# Changes to a minibinder directed at a bacterial response regulatory domain

The target was a bacterial protein containing a response regulatory domain. Its binding site spanned a helix running from Val84 to His96, strand residues Val103 and Thr105, and nearby helices and loops extending to Ile127.

Target sequence: MLGEPPTGYLPCPAFLMRLYEGGVCMKTNRVLIVSDSPNRRNFLEHHVKCHGLAPIWYPNIMSAKKAIKSDPFSMVAVDLSLPVEPKLTLVRETYHYQPDAEVITIEKEEYLKNTGALSSFSSVVSIGSIESFPDKLDAY

The 65-residue binder faced this site with helices 1 and 3.

Starting binder sequence: QRMSGEEKREMFELIYEIYLQGGPEAAIEVLRRLEAASSPSYREFFRWVRYLTEEVREERRRAAQ

The two are predicted to dock like this:
């Protein structure tokens, strides 16, 4: 069995999962980080690395969309301050191309308080502070 | 039970189509109903989608000023 899929650039991460389920393939360790802030990028990359995963960074949503069409990811983390409608399209395309990927959006806490999206005991795909990102990695 | 990736994909595509056809207001209305009718894990997913959709509406409103 090959230690790495020969076609990591092929369009179907689910195919790679199927191959490894036959006693051969494991889920990708790649985590897509989308952030236009050097400080928040560094924070996110640091914690991804600390969890033994491989951070792949892009500064904008358009580049991230290209990446999810060509490379497998187990998680997609989208930083705050990025334009919101493009975020919606990135989420849609992520679920289309990589339905098993976990998508996390980092949002301003005040917005999440108004929707009740912050919960101490439930699976939340948005976090109201970048400081909560390591907790999401621990739950992964 | 948690939503599967396929369930997330299917529900997001449905909501996105409503958004394309009726704008953020139509999607938000549907999402509120789904939140009210759903188990906790499904409710959190729909709440997250509604939050993003409300942010789109607010972004559009700011851009129109």
């Amino acid at each position: 069995m090959l230690g790495e899929p020969p076609t990591g650039y092929l369009p179907c991460p689910a195919f790679l999962m199927r191959l490894y389920e036959g006693g051969v393939c494991m889920k990708t360790n790649r985590v897509l980080i989308v952030s236009d802030s050097p400080n928040r990028r560094n924070f996110l990359e640091h914690h991804v690395k600390c969890h033994g995963l491989a951070p792949i960074w892009y500064p904008n949503i358009m580049s991230a969309k290209k990446a999810i069409k060509s490379d497998p990811f187990s998680m997609v983390a989208v930083d705050l301050s990025l334009p919101v409608e493009p975020k919606l399209t990135l989420v849609r395309e992520t679920y289309h191309y990589q339905p098993d990927a976990e998508v996390i959006t980092i949002e301003k806490e005040e917005y999440l308080k108004n929707t009740g999206a912050l919960s101490s005991f439930s699976s939340v795909v948005s976090i109201g502070s970048i400081e909560s990102f390591p907790d999401k990695l621990d739950a992964y | 039970q948690r939503m599967s990736g396929e369930e997330k994909r299917e529900m997001f595509e449905l909501i996105y189509e409503i958004y394309l056809q009726g704008g953020p207001e139509a999607a938000i209305e549907v999402l509120r109903r789904l939140e009210a009718a759903s188990s906790p894990s499904y409710r959190e997913f729909f709440r997250w989608v509604r939050y993003l959709t409300e942010e789109v509406r607010e972004e559009r409103r700011r851009a129109a000023q």

All structures and effects on binding described here came from computational prediction, and none was measured in a laboratory. Each mutant was made from, and compared with, the best design so far, called the incumbent. Residues numbered up to 65 below belong to the binder, and higher numbers to the target.

## p.Arg47Ala

Arg47, in binder helix 3, lay against target Gly116 and Ala117 and hydrogen-bonded to the Gly116 backbone. The mutant was a far better predicted binder and became the incumbent. Ala47 rested on Phe121, while neighbouring Trp48 exchanged its Ser126 contacts for Ser123. A small, nonpolar side chain probably let this part of the target settle more comfortably against the helix.

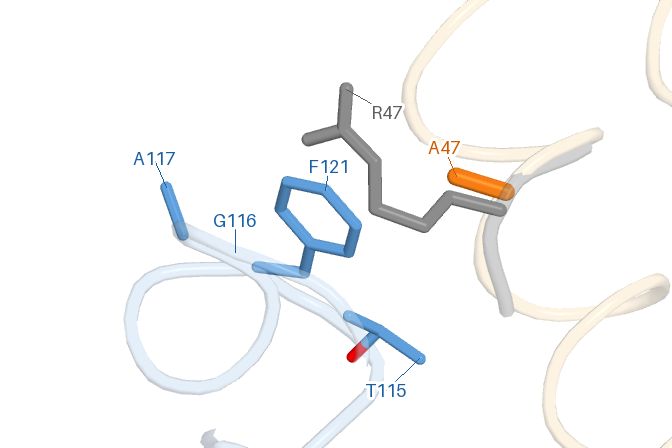
The p.Arg47Ala change near Gly116, Ala117 and Phe121, with the old side chain gray, the new one orange and target residues blue. In every panel, a dashed line is a polar contact in that particular model; the text counts only contacts that most of the models share.

## p.Arg9Gln

In helix 1, Arg9 packed against target Tyr95 and His96. The predicted effect of glutamine was strongly negative, and the model could not place the binder reliably. The shorter, neutral side chain may have lacked the reach or charge suited to these rings.

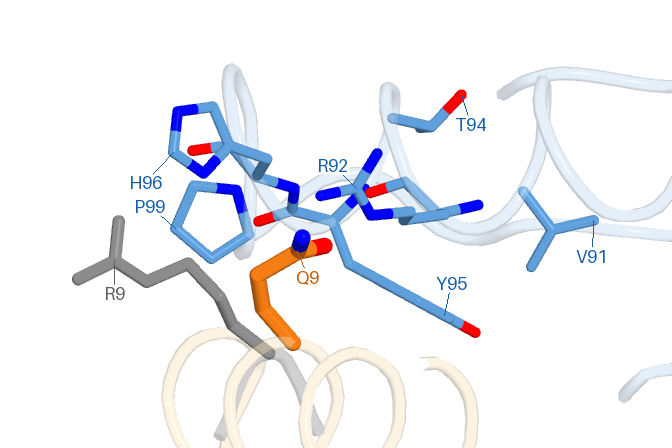
The p.Arg9Gln change, overlaid on the incumbent's pose, near Tyr95, His96 and Pro99.

## p.Glu55Trp/p.Glu59Met/p.Arg60His/p.Arg62Met

Late in helix 3, Glu55 touched target Val84 and Tyr111, Glu59 hydrogen-bonded to the backbone of Val84 and Glu85, Arg60 formed a salt bridge with Glu85, and Arg62 grazed Tyr111. This mutant was a much poorer predicted binder, with no dependable pose. Removing four charged side chains plausibly dismantled a polar network, although no single change could be blamed.

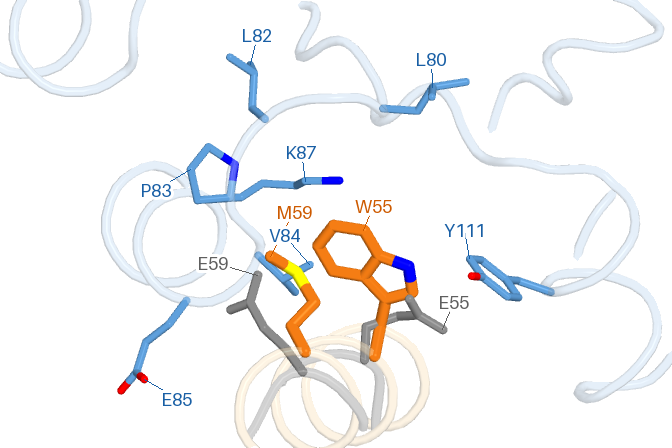
The p.Glu55Trp/p.Glu59Met changes, overlaid on the incumbent's pose, near Val84, Glu85, Lys87 and Tyr111.

## p.Tyr19Ile

Tyr19 of helix 1 hydrogen-bonded to target Glu85 and packed against it and Leu88. The predicted effect was neutral, and the incumbent stayed. Ile19 only brushed Leu88, which gained a contact with Val56. The tyrosine's hydrogen bond therefore seemed dispensable.

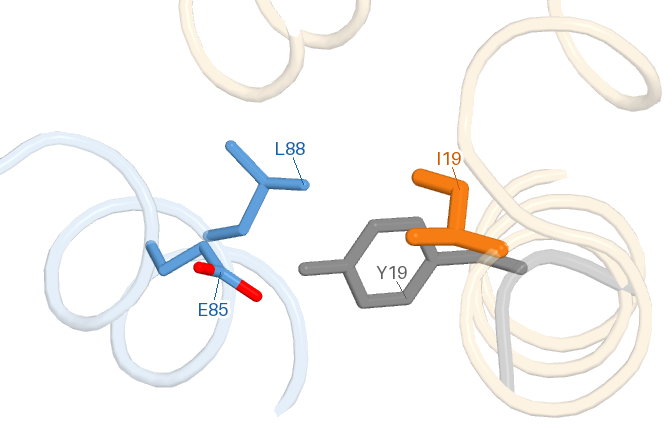
The p.Tyr19Ile change beside Glu85 and Leu88.

## p.Trp48Phe/p.Tyr51Phe

Trp48 lay among target Val91, Tyr95, Val103, Thr105, Ser123 and Val124, donating a hydrogen bond to Thr105. Tyr51 hydrogen-bonded to Glu107 and also touched Tyr111, Leu112, Thr115 and Leu118. The double mutant was a better predicted binder and replaced the incumbent.

Both hydrogen bonds disappeared and Phe48 drew away from Val91 and Tyr95, but Phe51 reached Phe121, Leu52 met Val91, and Val56 met Leu88. Smaller, wholly nonpolar rings may have let helix 3 seat better on this largely hydrophobic surface. Their separate contributions were unknown.

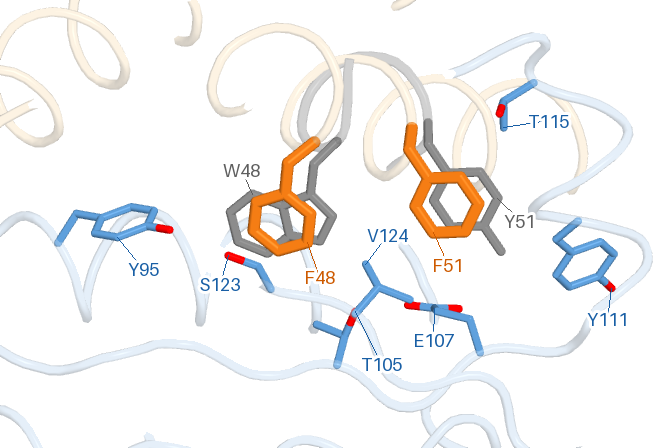
The p.Trp48Phe/p.Tyr51Phe changes among Tyr95, Thr105, Glu107, Tyr111 and Val124.

## p.Arg9Met

Arg9 still lay against target Tyr95 and His96. Methionine made a poorer predicted binder and was not kept. It preserved both contacts, but the hydrogen bond from Glu13 to His96 was lost. Packing alone apparently could not replace arginine's charged tip.

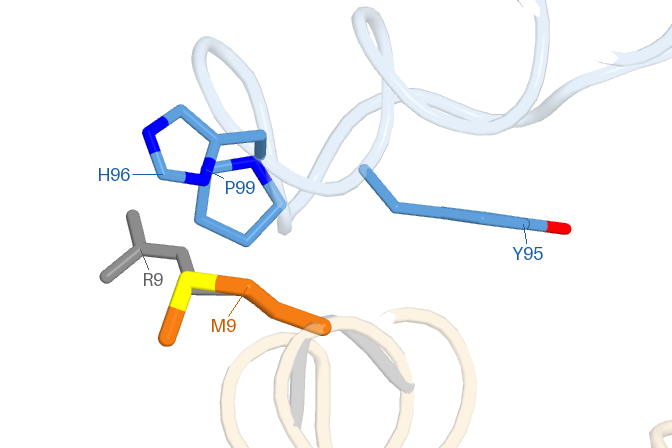
The p.Arg9Met change beside Tyr95, His96 and Pro99.

## p.Lys8Ile/p.Arg9Ile/p.Phe12Met/p.Tyr19Lys

Along helix 1, Lys8, Arg9 and Phe12 surrounded target Tyr95. Arg9 also touched His96, Phe12 touched Leu88, Val91 and Arg92, and Tyr19 contacted Glu85 and Leu88. The predicted effect was severely negative, leaving the binder's position uncertain. Losing Arg9 could have been sufficient, given the earlier single changes, but the others may have contributed.

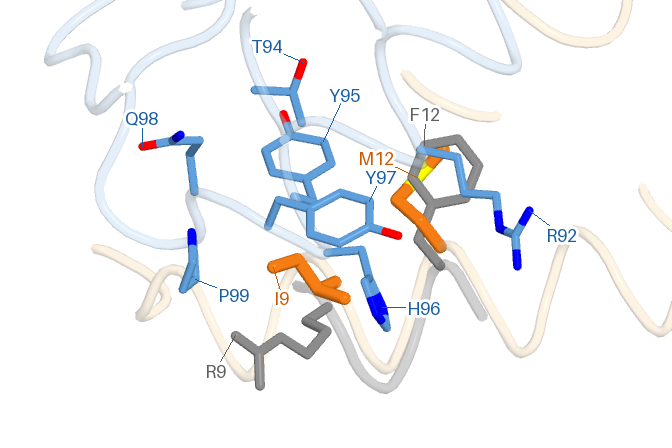
The p.Arg9Ile/p.Phe12Met changes, overlaid on the incumbent's pose, near Arg92, Tyr95 and His96.

## p.Glu6Gln/p.Phe45Trp/p.Glu54Thr/p.Glu55His

Glu6 and Glu54 skimmed target Pro99 and Thr115, respectively, and Phe45 packed against Tyr95. Glu55 touched Val84 and formed a salt bridge with Lys87, despite lying near the like-charged Glu107. Together the changes gave a poorer predicted binder. Trp45 added a hydrogen bond to Tyr95 and His55 a backbone hydrogen bond to Tyr111, but the lost Lys87 salt bridge may have outweighed both.

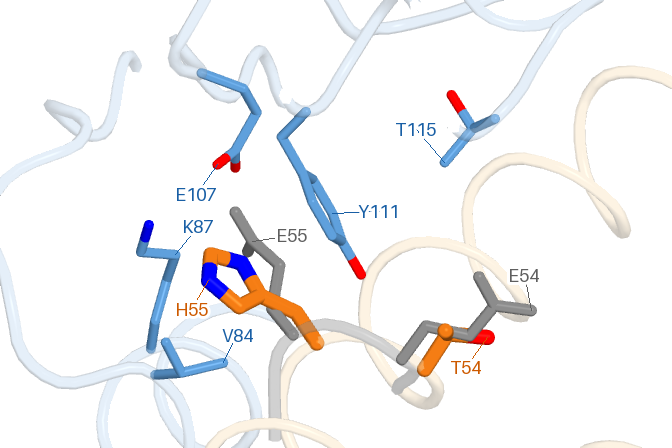
The p.Glu54Thr/p.Glu55His changes near Val84, Lys87, Glu107, Tyr111 and Thr115.

## p.Phe12Met/p.Glu59His

Phe12 covered target Leu88, Val91, Arg92 and Tyr95, while Glu59 touched Val84. Predicted binding was essentially unchanged, so the incumbent remained. Met12 retained only Arg92 and Tyr95, and His59 stayed on Val84. Neither the ring at position 12 nor the charge at 59 appeared essential.

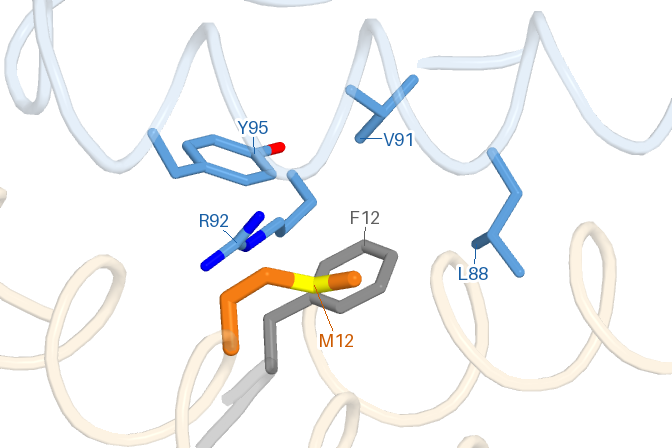
The p.Phe12Met change beside Leu88, Val91, Arg92 and Tyr95.

## p.Arg9Phe/p.Thr53Ile

Arg9 contacted target Tyr95 and His96, and Thr53 in helix 3 lay just within reach of Leu88. The result was a far poorer predicted binder. Phe9 kept both ring contacts and Ile53 packed against Leu88, yet Glu13 lost its bond to His96 and Phe48 left Ser123 and Val124. Arginine's removal was a likely cause, though the isoleucine was never tested alone.

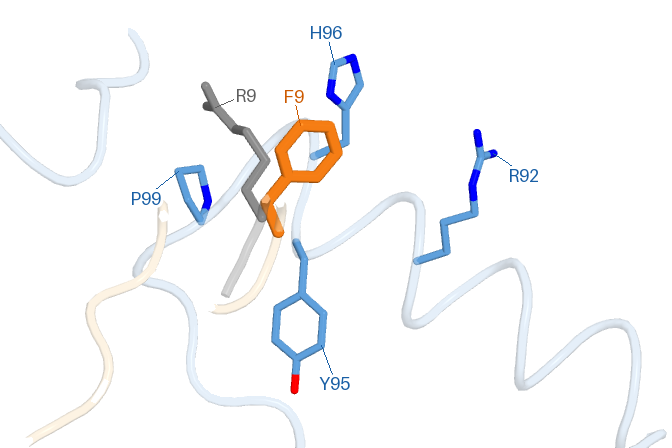
The p.Arg9Phe change near Arg92, Tyr95, His96 and Pro99.

## p.Arg9Trp

Here tryptophan alone replaced the arginine lying on target Tyr95 and His96. The predicted effect was negative. Trp9 touched both residues and hydrogen-bonded to His96, while Glu13 again lost its own bond there. Even a large side chain able to donate a hydrogen bond fell short, suggesting that arginine's charge or flexible reach mattered.

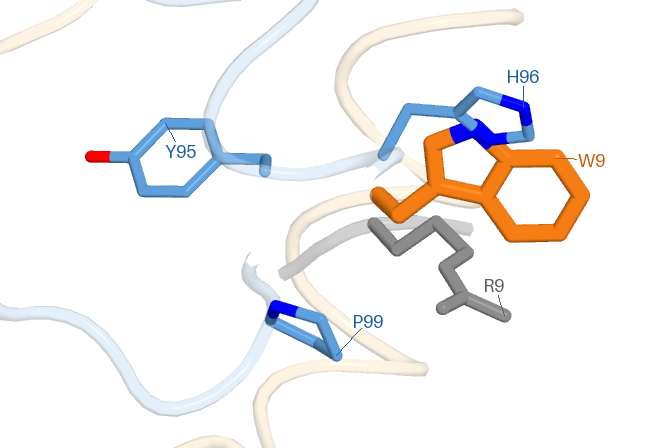
The p.Arg9Trp change beside Tyr95, His96 and Pro99.

## p.Leu52Lys

Leu52, midway along helix 3, packed against target Leu88 and Val91. With lysine, the design was a much poorer predicted binder and had no credible docking arrangement. Burying a charge against these hydrophobic residues was probably too costly.

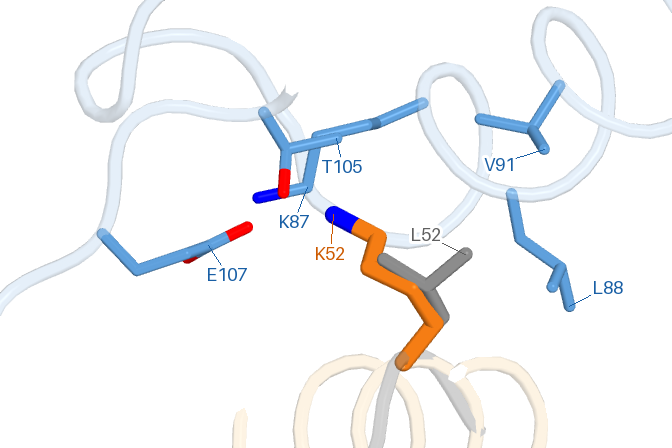
The p.Leu52Lys change, overlaid on the incumbent's pose, near Lys87, Leu88 and Val91.

## p.Arg2Lys/p.Glu6Arg/p.Tyr19Ala/p.Glu44Gln

Arg2, in the opening loop, had no consistent partner, and Glu6 grazed target Pro99. Tyr19 contacted Glu85 and Leu88, while Glu44 in helix 3 hydrogen-bonded to Ser122 and its backbone. The predicted effect was large and negative. Lys2 and Arg6 made only marginal contacts, Ala19 left the interface, and Gln44 merely brushed Phe121 and Val124. Weakening both edges of the interface together may have explained the decline.

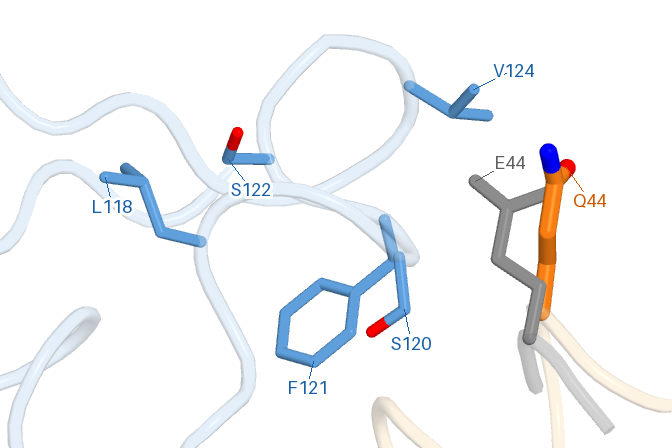
The p.Glu44Gln change near Phe121, Ser122 and Val124.

## p.Phe12Met/p.Thr53Met/p.Glu59His/p.Ala63Gln

Phe12 lay on target Leu88, Val91, Arg92 and Tyr95, Thr53 grazed Leu88, and Glu59 touched Val84. Ala63 had no lasting target contact. The predicted effect was positive, and this mutant became the incumbent.

Met53 packed against Leu88, as did Tyr16, while Arg9 reached Pro99 and Glu44 moved from Ser122 to Val124. Met12 and His59 behaved as in their earlier, neutral pairing, and Gln63 remained free. Better hydrophobic coverage of Leu88 by Met53 was thus a plausible explanation, although that change was not isolated.

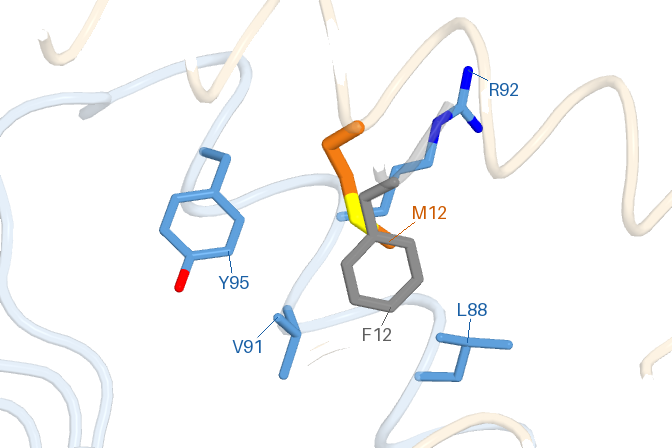
The p.Phe12Met change with Leu88, Val91, Arg92 and Tyr95.

## p.Glu13Val/p.Glu55Asp

Glu13 in helix 1 and Glu55 in helix 3 formed salt bridges with target Arg92 and Lys87, respectively. Changing both produced a far poorer predicted binder that could not be positioned with confidence. Valine removed one charge, and the shorter aspartate may have failed to reach Lys87, potentially breaking both bridges.

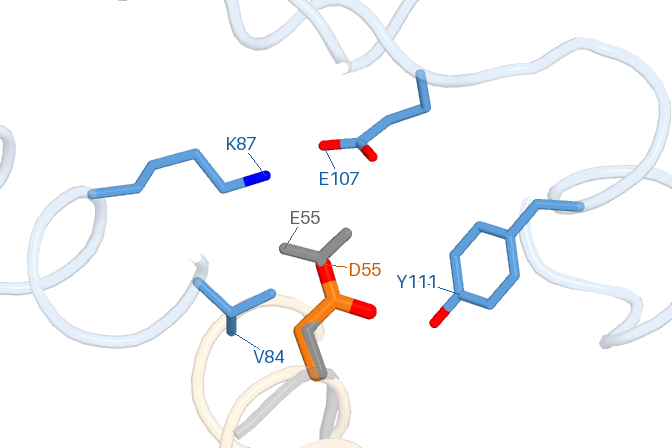
The p.Glu55Asp change, overlaid on the incumbent's pose, near Val84, Lys87 and Glu107.

## p.Lys8Tyr/p.Arg9Met/p.Glu55Lys/p.Arg60Asn

Lys8 and Arg9 flanked target Tyr95, with Arg9 also touching Pro99 and hydrogen-bonding to the His96 backbone. Glu55 and Arg60 paired with Lys87 and Glu85. The predicted effect was sharply negative, and no trustworthy pose emerged. Besides the already unfavourable Met9, the changes removed two salt-bridge partners and probably set Lys55 against the like-charged Lys87.

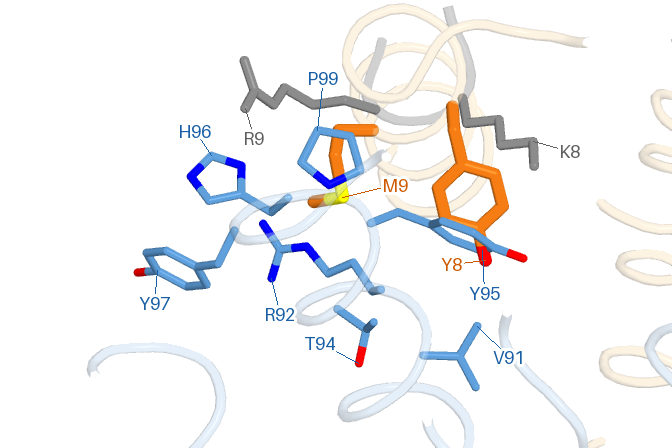
The p.Lys8Tyr/p.Arg9Met changes, overlaid on the incumbent's pose, near Tyr95, His96 and Pro99.

## p.Gly5Leu/p.Glu13Met/p.Phe48Leu/p.Glu55Asp

Gly5 in helix 1 lightly touched target Pro99 and Asp100, and Glu13 and Glu55 bridged to Arg92 and Lys87. Phe48 sat among Val91, Tyr95, Val103, Thr105, Ser126 and Ile127. This mutant was a much poorer predicted binder whose placement remained unresolved. Leucine may have underfilled the pocket, but the simultaneous changes to both glutamates offered an equally plausible explanation.

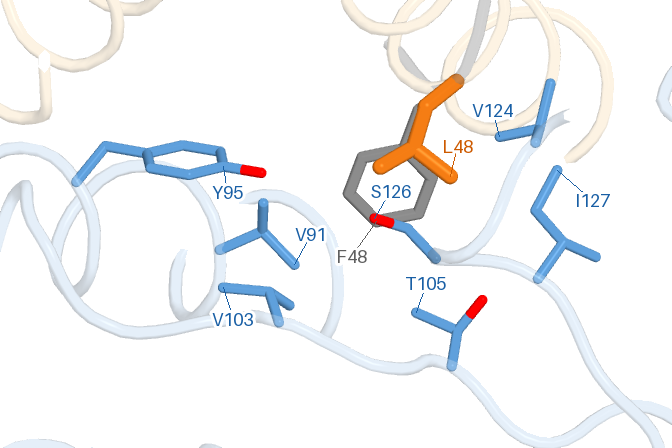
The p.Phe48Leu change, overlaid on the incumbent's pose, among Val91, Tyr95, Val103, Thr105 and Ile127.

## The resulting design

The best design carried p.Phe12Met/p.Arg47Ala/p.Trp48Phe/p.Tyr51Phe/p.Thr53Met/p.Glu59His/p.Ala63Gln. It was a far better predicted binder than the starting design, and its interface was modelled with confidence.

Final binder sequence: QRMSGEEKREMMELIYEIYLQGGPEAAIEVLRRLEAASSPSYREFFAFVRFLMEEVREHRRRQAQ

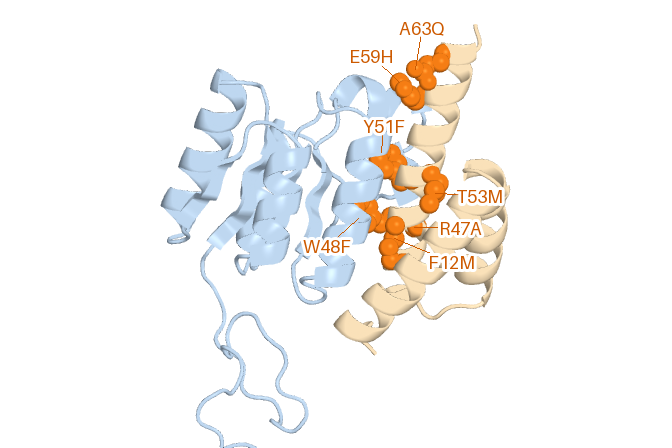
The whole final complex, with the target pale blue, the binder pale orange and side chains differing from the start as orange spheres.

## What the predictions favoured

The predictions favoured a nonpolar face on binder helix 3. This comprised small Ala47 against target Phe121, Phe48 in the pocket around Val91, Val103 and Thr105, Phe51 beside Tyr111 and Phe121, and Leu52, Met53 and Val56 around Leu88. On helix 1, arginine at position 9, against Tyr95 and His96, outperformed every replacement tried.

Complementary charges bordered this core: Glu13 for target Arg92, Glu55 for Lys87 and Arg60 for Glu85. The predictions favoured keeping them, although they were only ever changed in combination. Positions 12, 19 and 59 tolerated methionine, isoleucine and histidine, respectively. The clearest things to avoid were replacing Arg9, keeping a long charged arginine at position 47, burying a charge at position 52, and disrupting several salt bridges at once.